The target is a eukaryotic glutaredoxin domain-containing protein.

Target sequence: MASGSQGINISEMIDNLINNNKVMVFSKSYCPYCLNAKDLLDELNIPFRTIELDQDPLGYLIQDTLSKMTGQWTVPNIFINGRSIGGCDDLNILHTKGQLEEILAE

Starting nanobody, numbered sequentially along the chain: QVQLQESGGGLEQPGGSLRLSCATSGVTGSNYALGWYRQAPGKQRELVATFIGPGRIKYADFVEGRFTISRDNAKNTVYLQMNGLRPEDTAVYYCHAFVGTDTGKRQEDYWGQGTQVTVSS

Predicted structure:
Amino acid sequence: MASGSQGINISEMIDNLINNNKVMVFSKSYCPYCLNAKDLLDELNIPFRTIELDQDPLGYLIQDTLSKMTGQWTVPNIFINGRSIGGCDDLNILHTKGQLEEILAE
Amino acid sequence: QVQLQESGGGLEQPGGSLRLSCATSGVTGSNYALGWYRQAPGKQRELVATFIGPGRIKYADFVEGRFTISRDNAKNTVYLQMNGLRPEDTAVYYCHAFVGTDTGKRQEDYWGQGTQVTVSS
Repeated sequence: MASGSQGINISEMIDNLINNNKVMVFSKSYCPYCLNAKDLLDELNIPFRTIELDQDPLGYLIQDTLSKMTGQWTVPNIFINGRSIGGCDDLNILHTKGQLEEILAE
Repeated sequence: QVQLQESGGGLEQPGGSLRLSCATSGVTGSNYALGWYRQAPGKQRELVATFIGPGRIKYADFVEGRFTISRDNAKNTVYLQMNGLRPEDTAVYYCHAFVGTDTGKRQEDYWGQGTQVTVSS
């Protein structure tokens, strides 16, 4: 019998978060870019889920795993409909180009 | 290069006051956080109060209006006025700065050495 892994699987936890939430924002509570991204989503009345990595005991492991999955260490790290969008600048670009509504409708 | 130097910690009685200071250097631009965290023995470091860019201040819920963050830009100093101190406020208080950009891989957190605040029971 092959031995199985036991304990917390960070990749699986991240996958559950991004697939169970239309908009998922990995954030730090003091990050100005994170707040700007959340402010934009709030202004547009777009619901989102967030985890504040600086306040989560697993925050570093989550951030490290996200970096391996996406190539992005920085926050905010944003997913919409399971799709990696990038950070605050990327979100603003999608909004400015009128493409954000299309991604949300997918 | 960011440098942060705290002072002003000490021993106080419940209900007392302390003023913490953090001399800063190398924190420039408009996209930053600058403020205070604390860490009690055996606990995770937690936010107390911070400036977030030019127009926003965030306080932790446990502050309950007892602490006030302020700054003197001419002296490059950020302050934490702590009133109504309680034994549960006992911790090492750290000055914290966050700087960097949204793009690329350049975001950095900087921490001071910490200053001990002890509130007797």

All structures and changes in binding described here come from computation rather than measurement.

Problem. What does T103I, in the binder's CDR3, do to the starting design?

Solution. The mutant is predicted to bind about as tightly as before. Thr103 only brushes the target's Asp89, and isoleucine is just as peripheral, near Thr74, Gly87 and Asp90. The pose shifts, bringing gains such as a salt bridge from binder Lys58 to target Asp39, and losses such as binder Asn31's packing on target Tyr33. These may cancel out. The starting design remains the current lead.

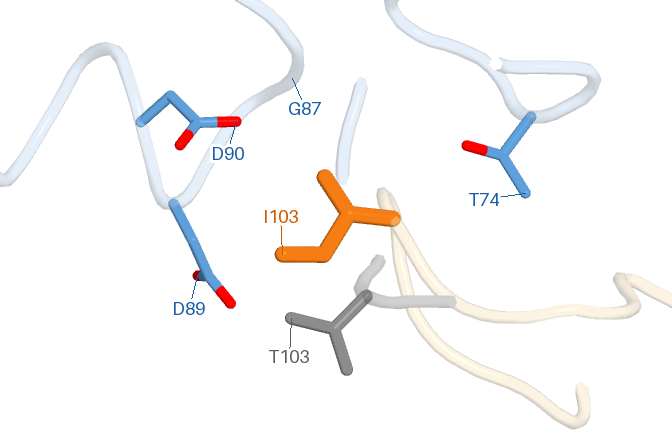
T103I with target Thr74, Gly87, Asp89 and Asp90; close-ups show the old side chain in gray, the new in orange and target residues in blue. These views use one predicted model apiece and draw its polar contacts as dashes; the description keeps to bonds found in a majority of the models.

Problem. How does T101L, a larger and nonpolar side chain in the same loop, fare?

Solution. Predicted binding is essentially unchanged, and the mutation is dropped. Threonine and leucine both graze the target's Tyr33 and Thr74. A hydrophobic group pays off when it is buried, and this one apparently finds little to cover.

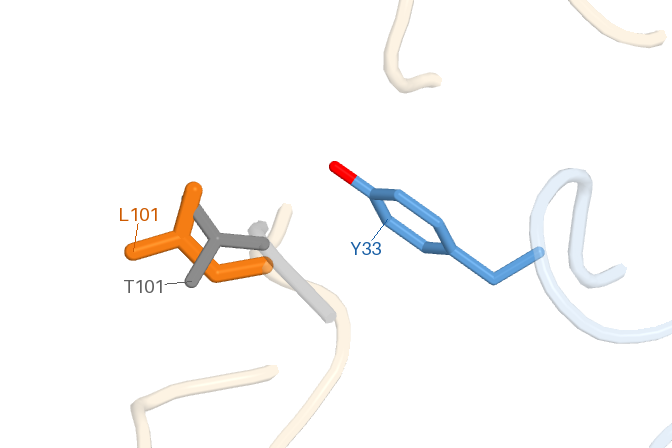
T101L beside target Tyr33.

Problem. What happens when I52L+T101N+Q107G changes CDR2 and CDR3 together?

Solution. This mutant is predicted to bind far more weakly, with no reliable placement on the target. In the current lead, Ile52 rests against the target's Tyr30, Pro32 and Leu35, while Gln107 lies on Thr74 and hydrogen-bonds to the backbone of Val75. Leucine branches differently from isoleucine, glycine removes the glutamine side chain, and asparagine alters a marginal position. The blame cannot be divided among them.

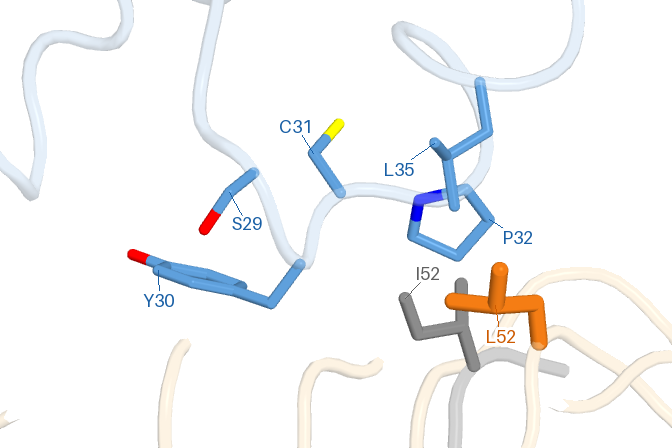
I52L with target Ser29, Tyr30, Cys31, Pro32 and Leu35.

Problem. Does the binder respond to K58Q+G104S+Q107V, again spread over CDR2 and CDR3?

Solution. It is predicted to bind much more weakly, and its pose becomes uncertain. Lys58 and Gly104 hardly reach the target's Ser29 and Thr74, respectively. That makes Gln107 the natural suspect, since valine cannot supply its hydrogen bond, although the lost charge and the lost glycine flexibility could also matter.

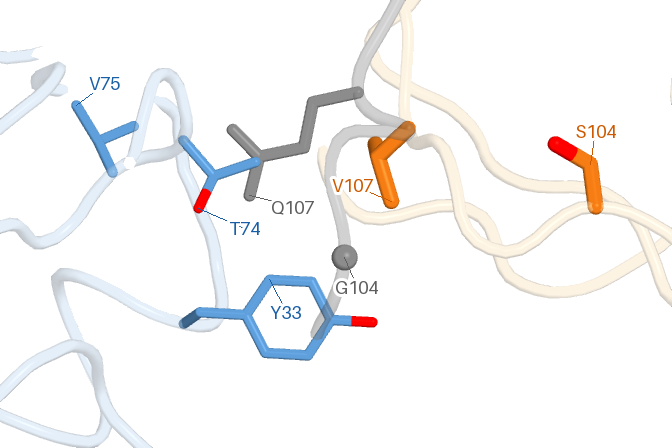
Q107V and G104S laid onto the earlier design's pose, with target Tyr33, Thr74 and Val75.

Problem. What comes of placing larger aromatic groups in those loops with I52F+F98W+Q107Y?

Solution. Much weaker binding is predicted, and no trustworthy complex emerges. The current lead's Phe98 sits against the target's Tyr30, Cys31 and Pro32, sharing that patch with Ile52. Bigger rings might crowd it, and tyrosine may be unable to reproduce Gln107's bond, but this mutant cannot separate those explanations.

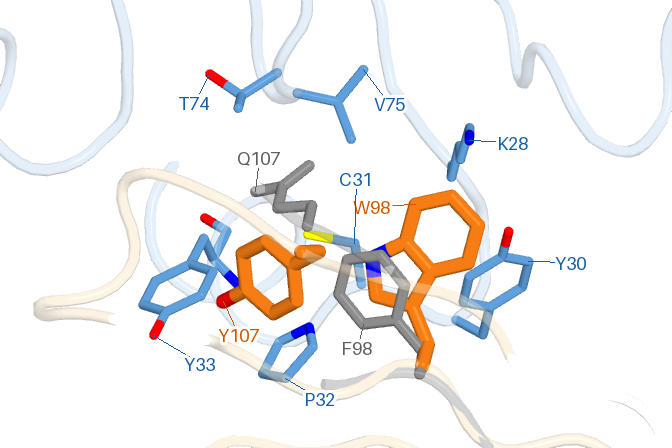
F98W and Q107Y laid onto the earlier design's pose, with target Lys28, Tyr30 to Tyr33, Thr74 and Val75.

Problem. How does A33S+T50N+T103I, with a mutation in each CDR, compare with the current lead?

Solution. It is predicted to bind more tightly and becomes the current lead. Binder Ser33 keeps alanine's packing on target Tyr30 and adds a hydrogen bond to that residue's backbone. Asn50, like threonine, only skims Tyr30, while Ile103 now packs against target Asp89. The small serine hydroxyl is a plausible contributor, and T103I alone made no difference, but the credit belongs to the combination.

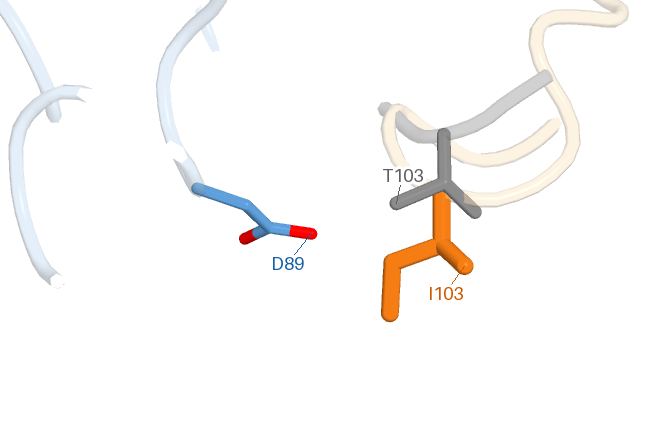
T103I beside target Asp89.

Problem. What follows from D109I, which swaps an acid in CDR3 for a hydrocarbon?

Solution. The binder is predicted to bind far more weakly and cannot be positioned with confidence. Asp109 forms a salt bridge with the target's Lys28, and both hydrogen-bonds to and packs against Tyr30. Isoleucine can make neither polar interaction, which suggests that this carboxylate helps anchor the complex.

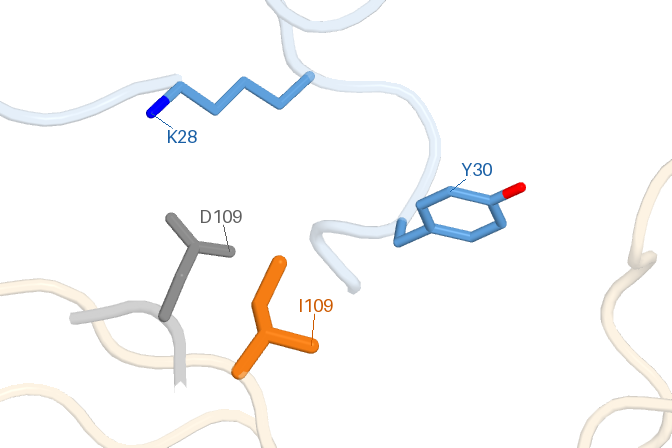
D109I with target Lys28 and Tyr30.

Problem. And if D109E keeps the charge but lengthens the side chain?

Solution. This mutant is predicted to bind more weakly, though the loss is smaller than with isoleucine. Glutamate preserves all of aspartate's interactions with target Lys28 and Tyr30. Elsewhere, binder Asp102 loses its hydrogen bonds to the backbone of target Cys88 and Asp89, and binder Gln44 meets target Pro57. The extra methylene may nudge the binder out of place, so length seems to count as well as charge. Asp109 stays.

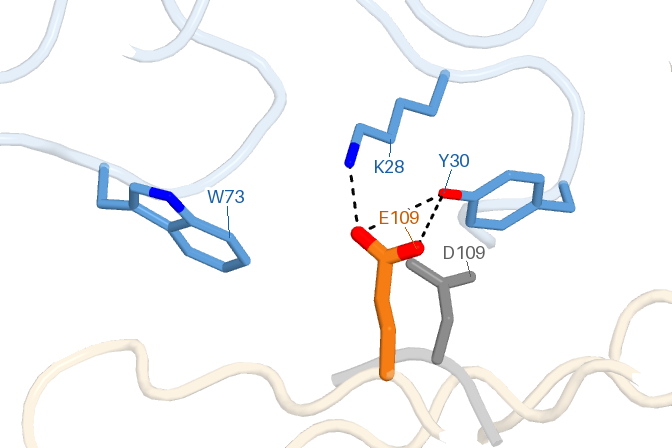
D109E with target Lys28, Tyr30 and Trp73.

Problem. What does Q107L do on its own in CDR3?

Solution. It is predicted to bind much more weakly, leaving no convincing pose. Leucine is close to glutamine in size and might still cover target Thr74, but it has no amide to bond with the Val75 backbone. That bond therefore looks important. Its loss could also explain the earlier mutants carrying glycine, valine or tyrosine here, without clearing their other mutations.

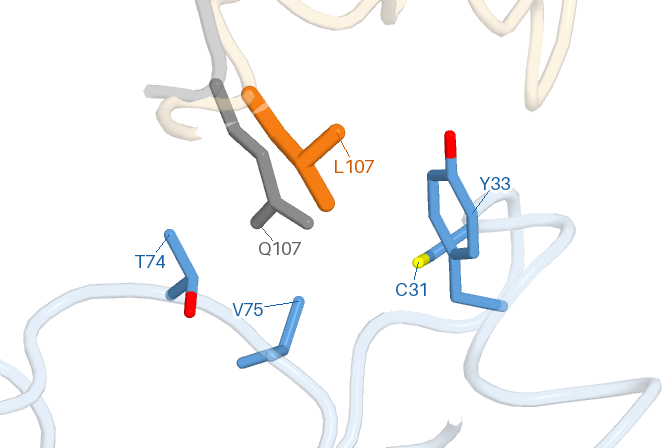
Q107L laid onto the earlier design's pose, with target Cys31, Tyr33, Thr74 and Val75.

Problem. How does a negative charge in CDR3, introduced by T101D, affect the binder?

Solution. Tighter binding is predicted, and this mutant takes over as the current lead. Threonine lightly touches the target's Tyr33 and Thr74, and aspartate only skirts Tyr33, so the contacts do not explain the gain. Since leucine made no difference here, aspartate may act through its charge or the shape of the loop.

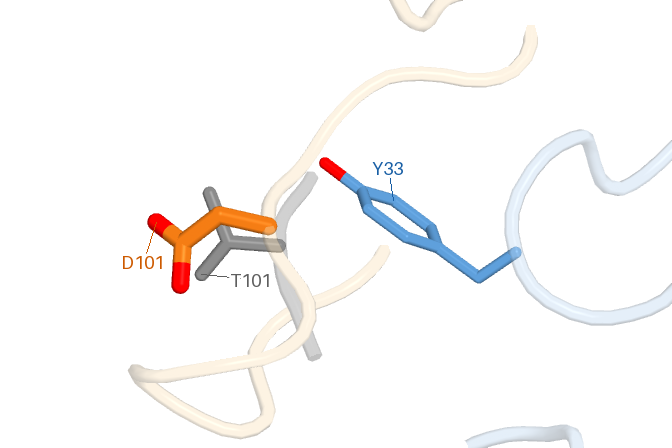
T101D beside target Tyr33.

Problem. Next door, what is the effect of removing a charge with D102V?

Solution. The mutant is predicted to bind about equally well, so Asp102 is retained. Aspartate packs on target Tyr33 and hydrogen-bonds to the backbone of Cys88 and Asp89, but it also sits near Asp89's negative charge. Valine gives up the bonds and most of the packing while removing that repulsion, and binder Tyr37 gains a hydrogen bond to target Asp54. The trade may be even, which cautions against blaming the D109E result on Asp102's lost bonds alone.

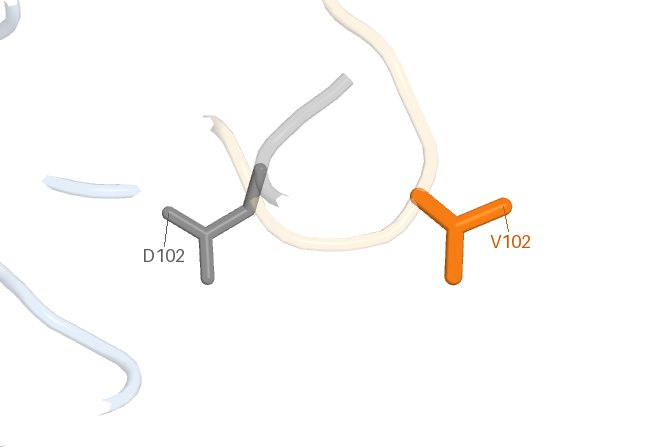
D102V with the old binder laid onto the new pose, and no target residue close enough to draw.

Problem. What happens when I52G takes a side chain out of CDR2?

Solution. The binder is predicted to bind more weakly, and Ile52 is kept. Isoleucine spans the target's Tyr30, Pro32 and Leu35, whereas glycine makes no lasting contact. Binder Asp109 also stops packing on Tyr30. New contacts from binder Asn50 to Tyr30 and from binder Tyr37 to Asp54 apparently cannot make up for uncovering this nonpolar patch.

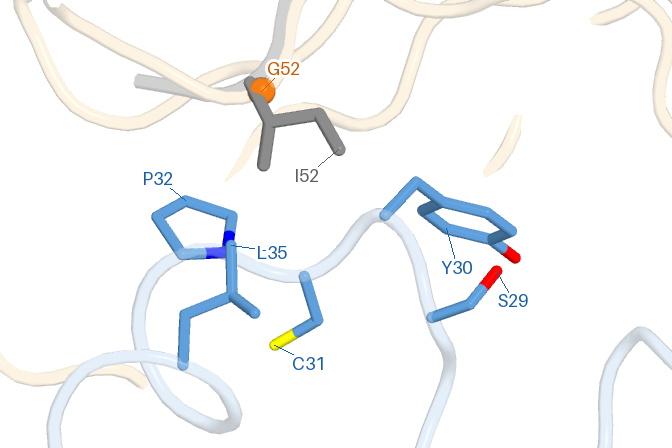
I52G with target Ser29, Tyr30, Cys31, Pro32 and Leu35.

Problem. Does it matter if F98Y adds a hydroxyl to this CDR3 ring?

Solution. Yes, the mutant is predicted to bind more weakly and is set aside. Tyrosine covers target Tyr30, Cys31 and Pro32 just as phenylalanine does, and the backbones of binder Asp102 and Gly104 even gain hydrogen bonds to target Tyr33 and Thr74. The contacts give no clear cause. Perhaps the hydroxyl is shielded from water without finding a partner.

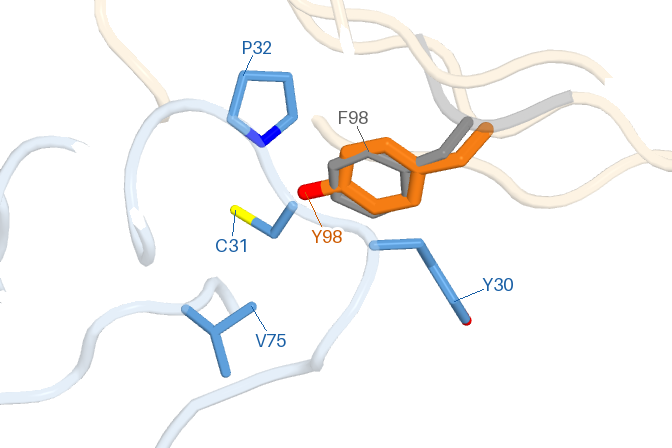
F98Y with target Tyr30, Cys31, Pro32 and Val75.

Problem. How does G53R, a long cationic side chain in CDR2, change things?

Solution. Weaker binding is predicted, so the current lead stands. Glycine scarcely meets target Pro32, while arginine packs on Leu35, hydrogen-bonds to Asn36 and forms a salt bridge with Asp39. Binder Arg56 already engages those same residues, however, and binder Ser33 loses its packing on target Tyr30. The newcomer may be competing for an occupied site, so added contacts need not mean added affinity.

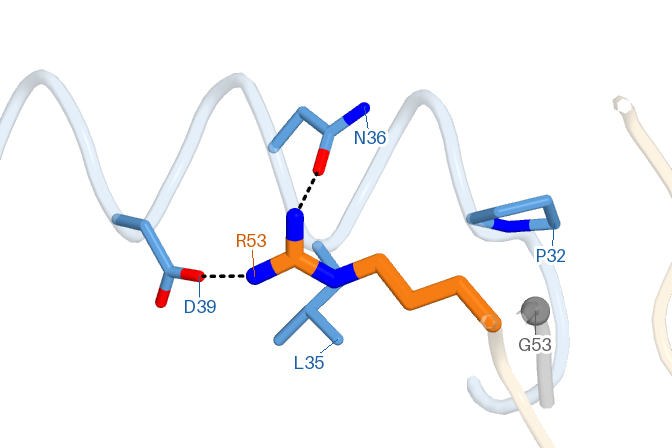
G53R with target Pro32, Leu35, Asn36 and Asp39.

Problem. What about R56K, which exchanges one positive residue in CDR2 for another?

Solution. Lysine is predicted to bind more weakly and is not adopted. It keeps the salt bridge to target Asp39 but loses arginine's packing on Leu35 and hydrogen bond to Asn36. The broad, flat guanidinium group can serve several partners at once, which probably suits this helix better than lysine's compact tip.

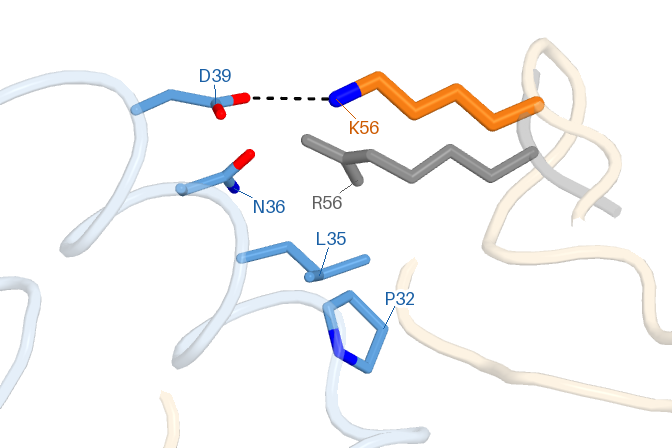
R56K with target Pro32, Leu35, Asn36 and Asp39.

Problem. Where does N50E, a longer and acidic side chain in CDR2, leave the binder?

Solution. Predicted binding hardly moves, and Asn50 remains. Glutamate packs on target Tyr30, which asparagine only brushes, and binder Tyr37 again bonds to target Asp54. The cost of drawing a charge away from water may offset these gains.

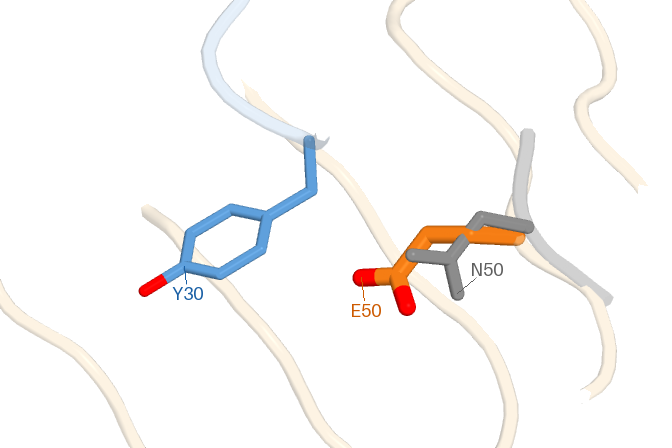
N50E beside target Tyr30.

Problem. What does G53N, a small neutral amide in CDR2, do?

Solution. This mutant is predicted to bind more tightly and becomes the current lead. Asparagine, like glycine, makes only glancing contact with target Pro32, so no new interaction accounts for the result. It may steady the loop while, unlike arginine, staying clear of binder Arg56's partners.

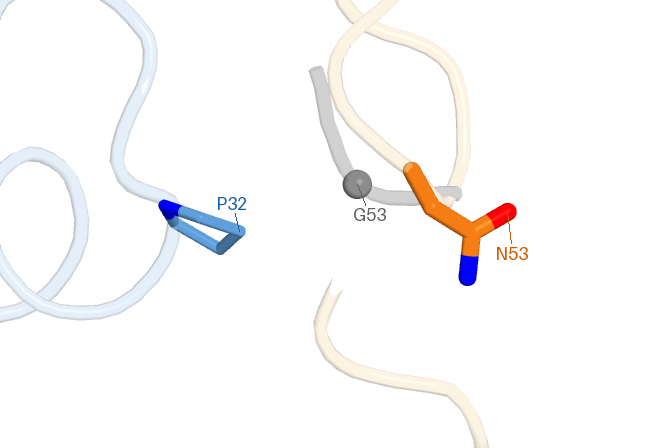
G53N beside target Pro32.

The best design overall carries A33S+T50N+G53N+T101D+T103I. It is predicted to bind far more tightly than the starting nanobody, with moderate confidence in the modelled interface.

Final sequence: QVQLQESGGGLEQPGGSLRLSCATSGVTGSNYSLGWYRQAPGKQRELVANFINPGRIKYADFVEGRFTISRDNAKNTVYLQMNGLRPEDTAVYYCHAFVGDDIGKRQEDYWGQGTQVTVSS

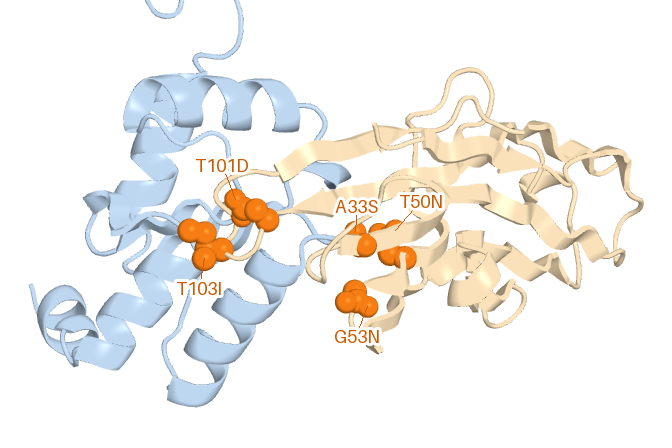
The final complex, with the target in pale blue, the binder in pale orange and the side chains that differ from the start as orange spheres.

The predictions favor a binder built around the target's Tyr30, Cys31 and Pro32. Binder Ile52 and Phe98 supply nonpolar cover there, while Ser33, Tyr37 and His96 gather around Tyr30. Polar anchors flank this patch: a short acid at binder position 109 for target Lys28 and Tyr30, glutamine at 107 for the Val75 backbone, and arginine at 56 for Leu35 and Asp39. At the margins, the predictions favor Asn53 and Asp101, for reasons the contacts leave open. In the final model, the backbone of binder Asp101 bonds to target Tyr33, and binder Ile103 and Lys105 meet target Asp89.

The predictions argue against nonpolar replacements at binder positions 107 and 109, against stripping the side chain from 52, and against another arginine at 53. Even the conservative D109E, F98Y and R56K are predicted to weaken binding, so this target appears to want the right length and shape at its main contacts as well as the right charge.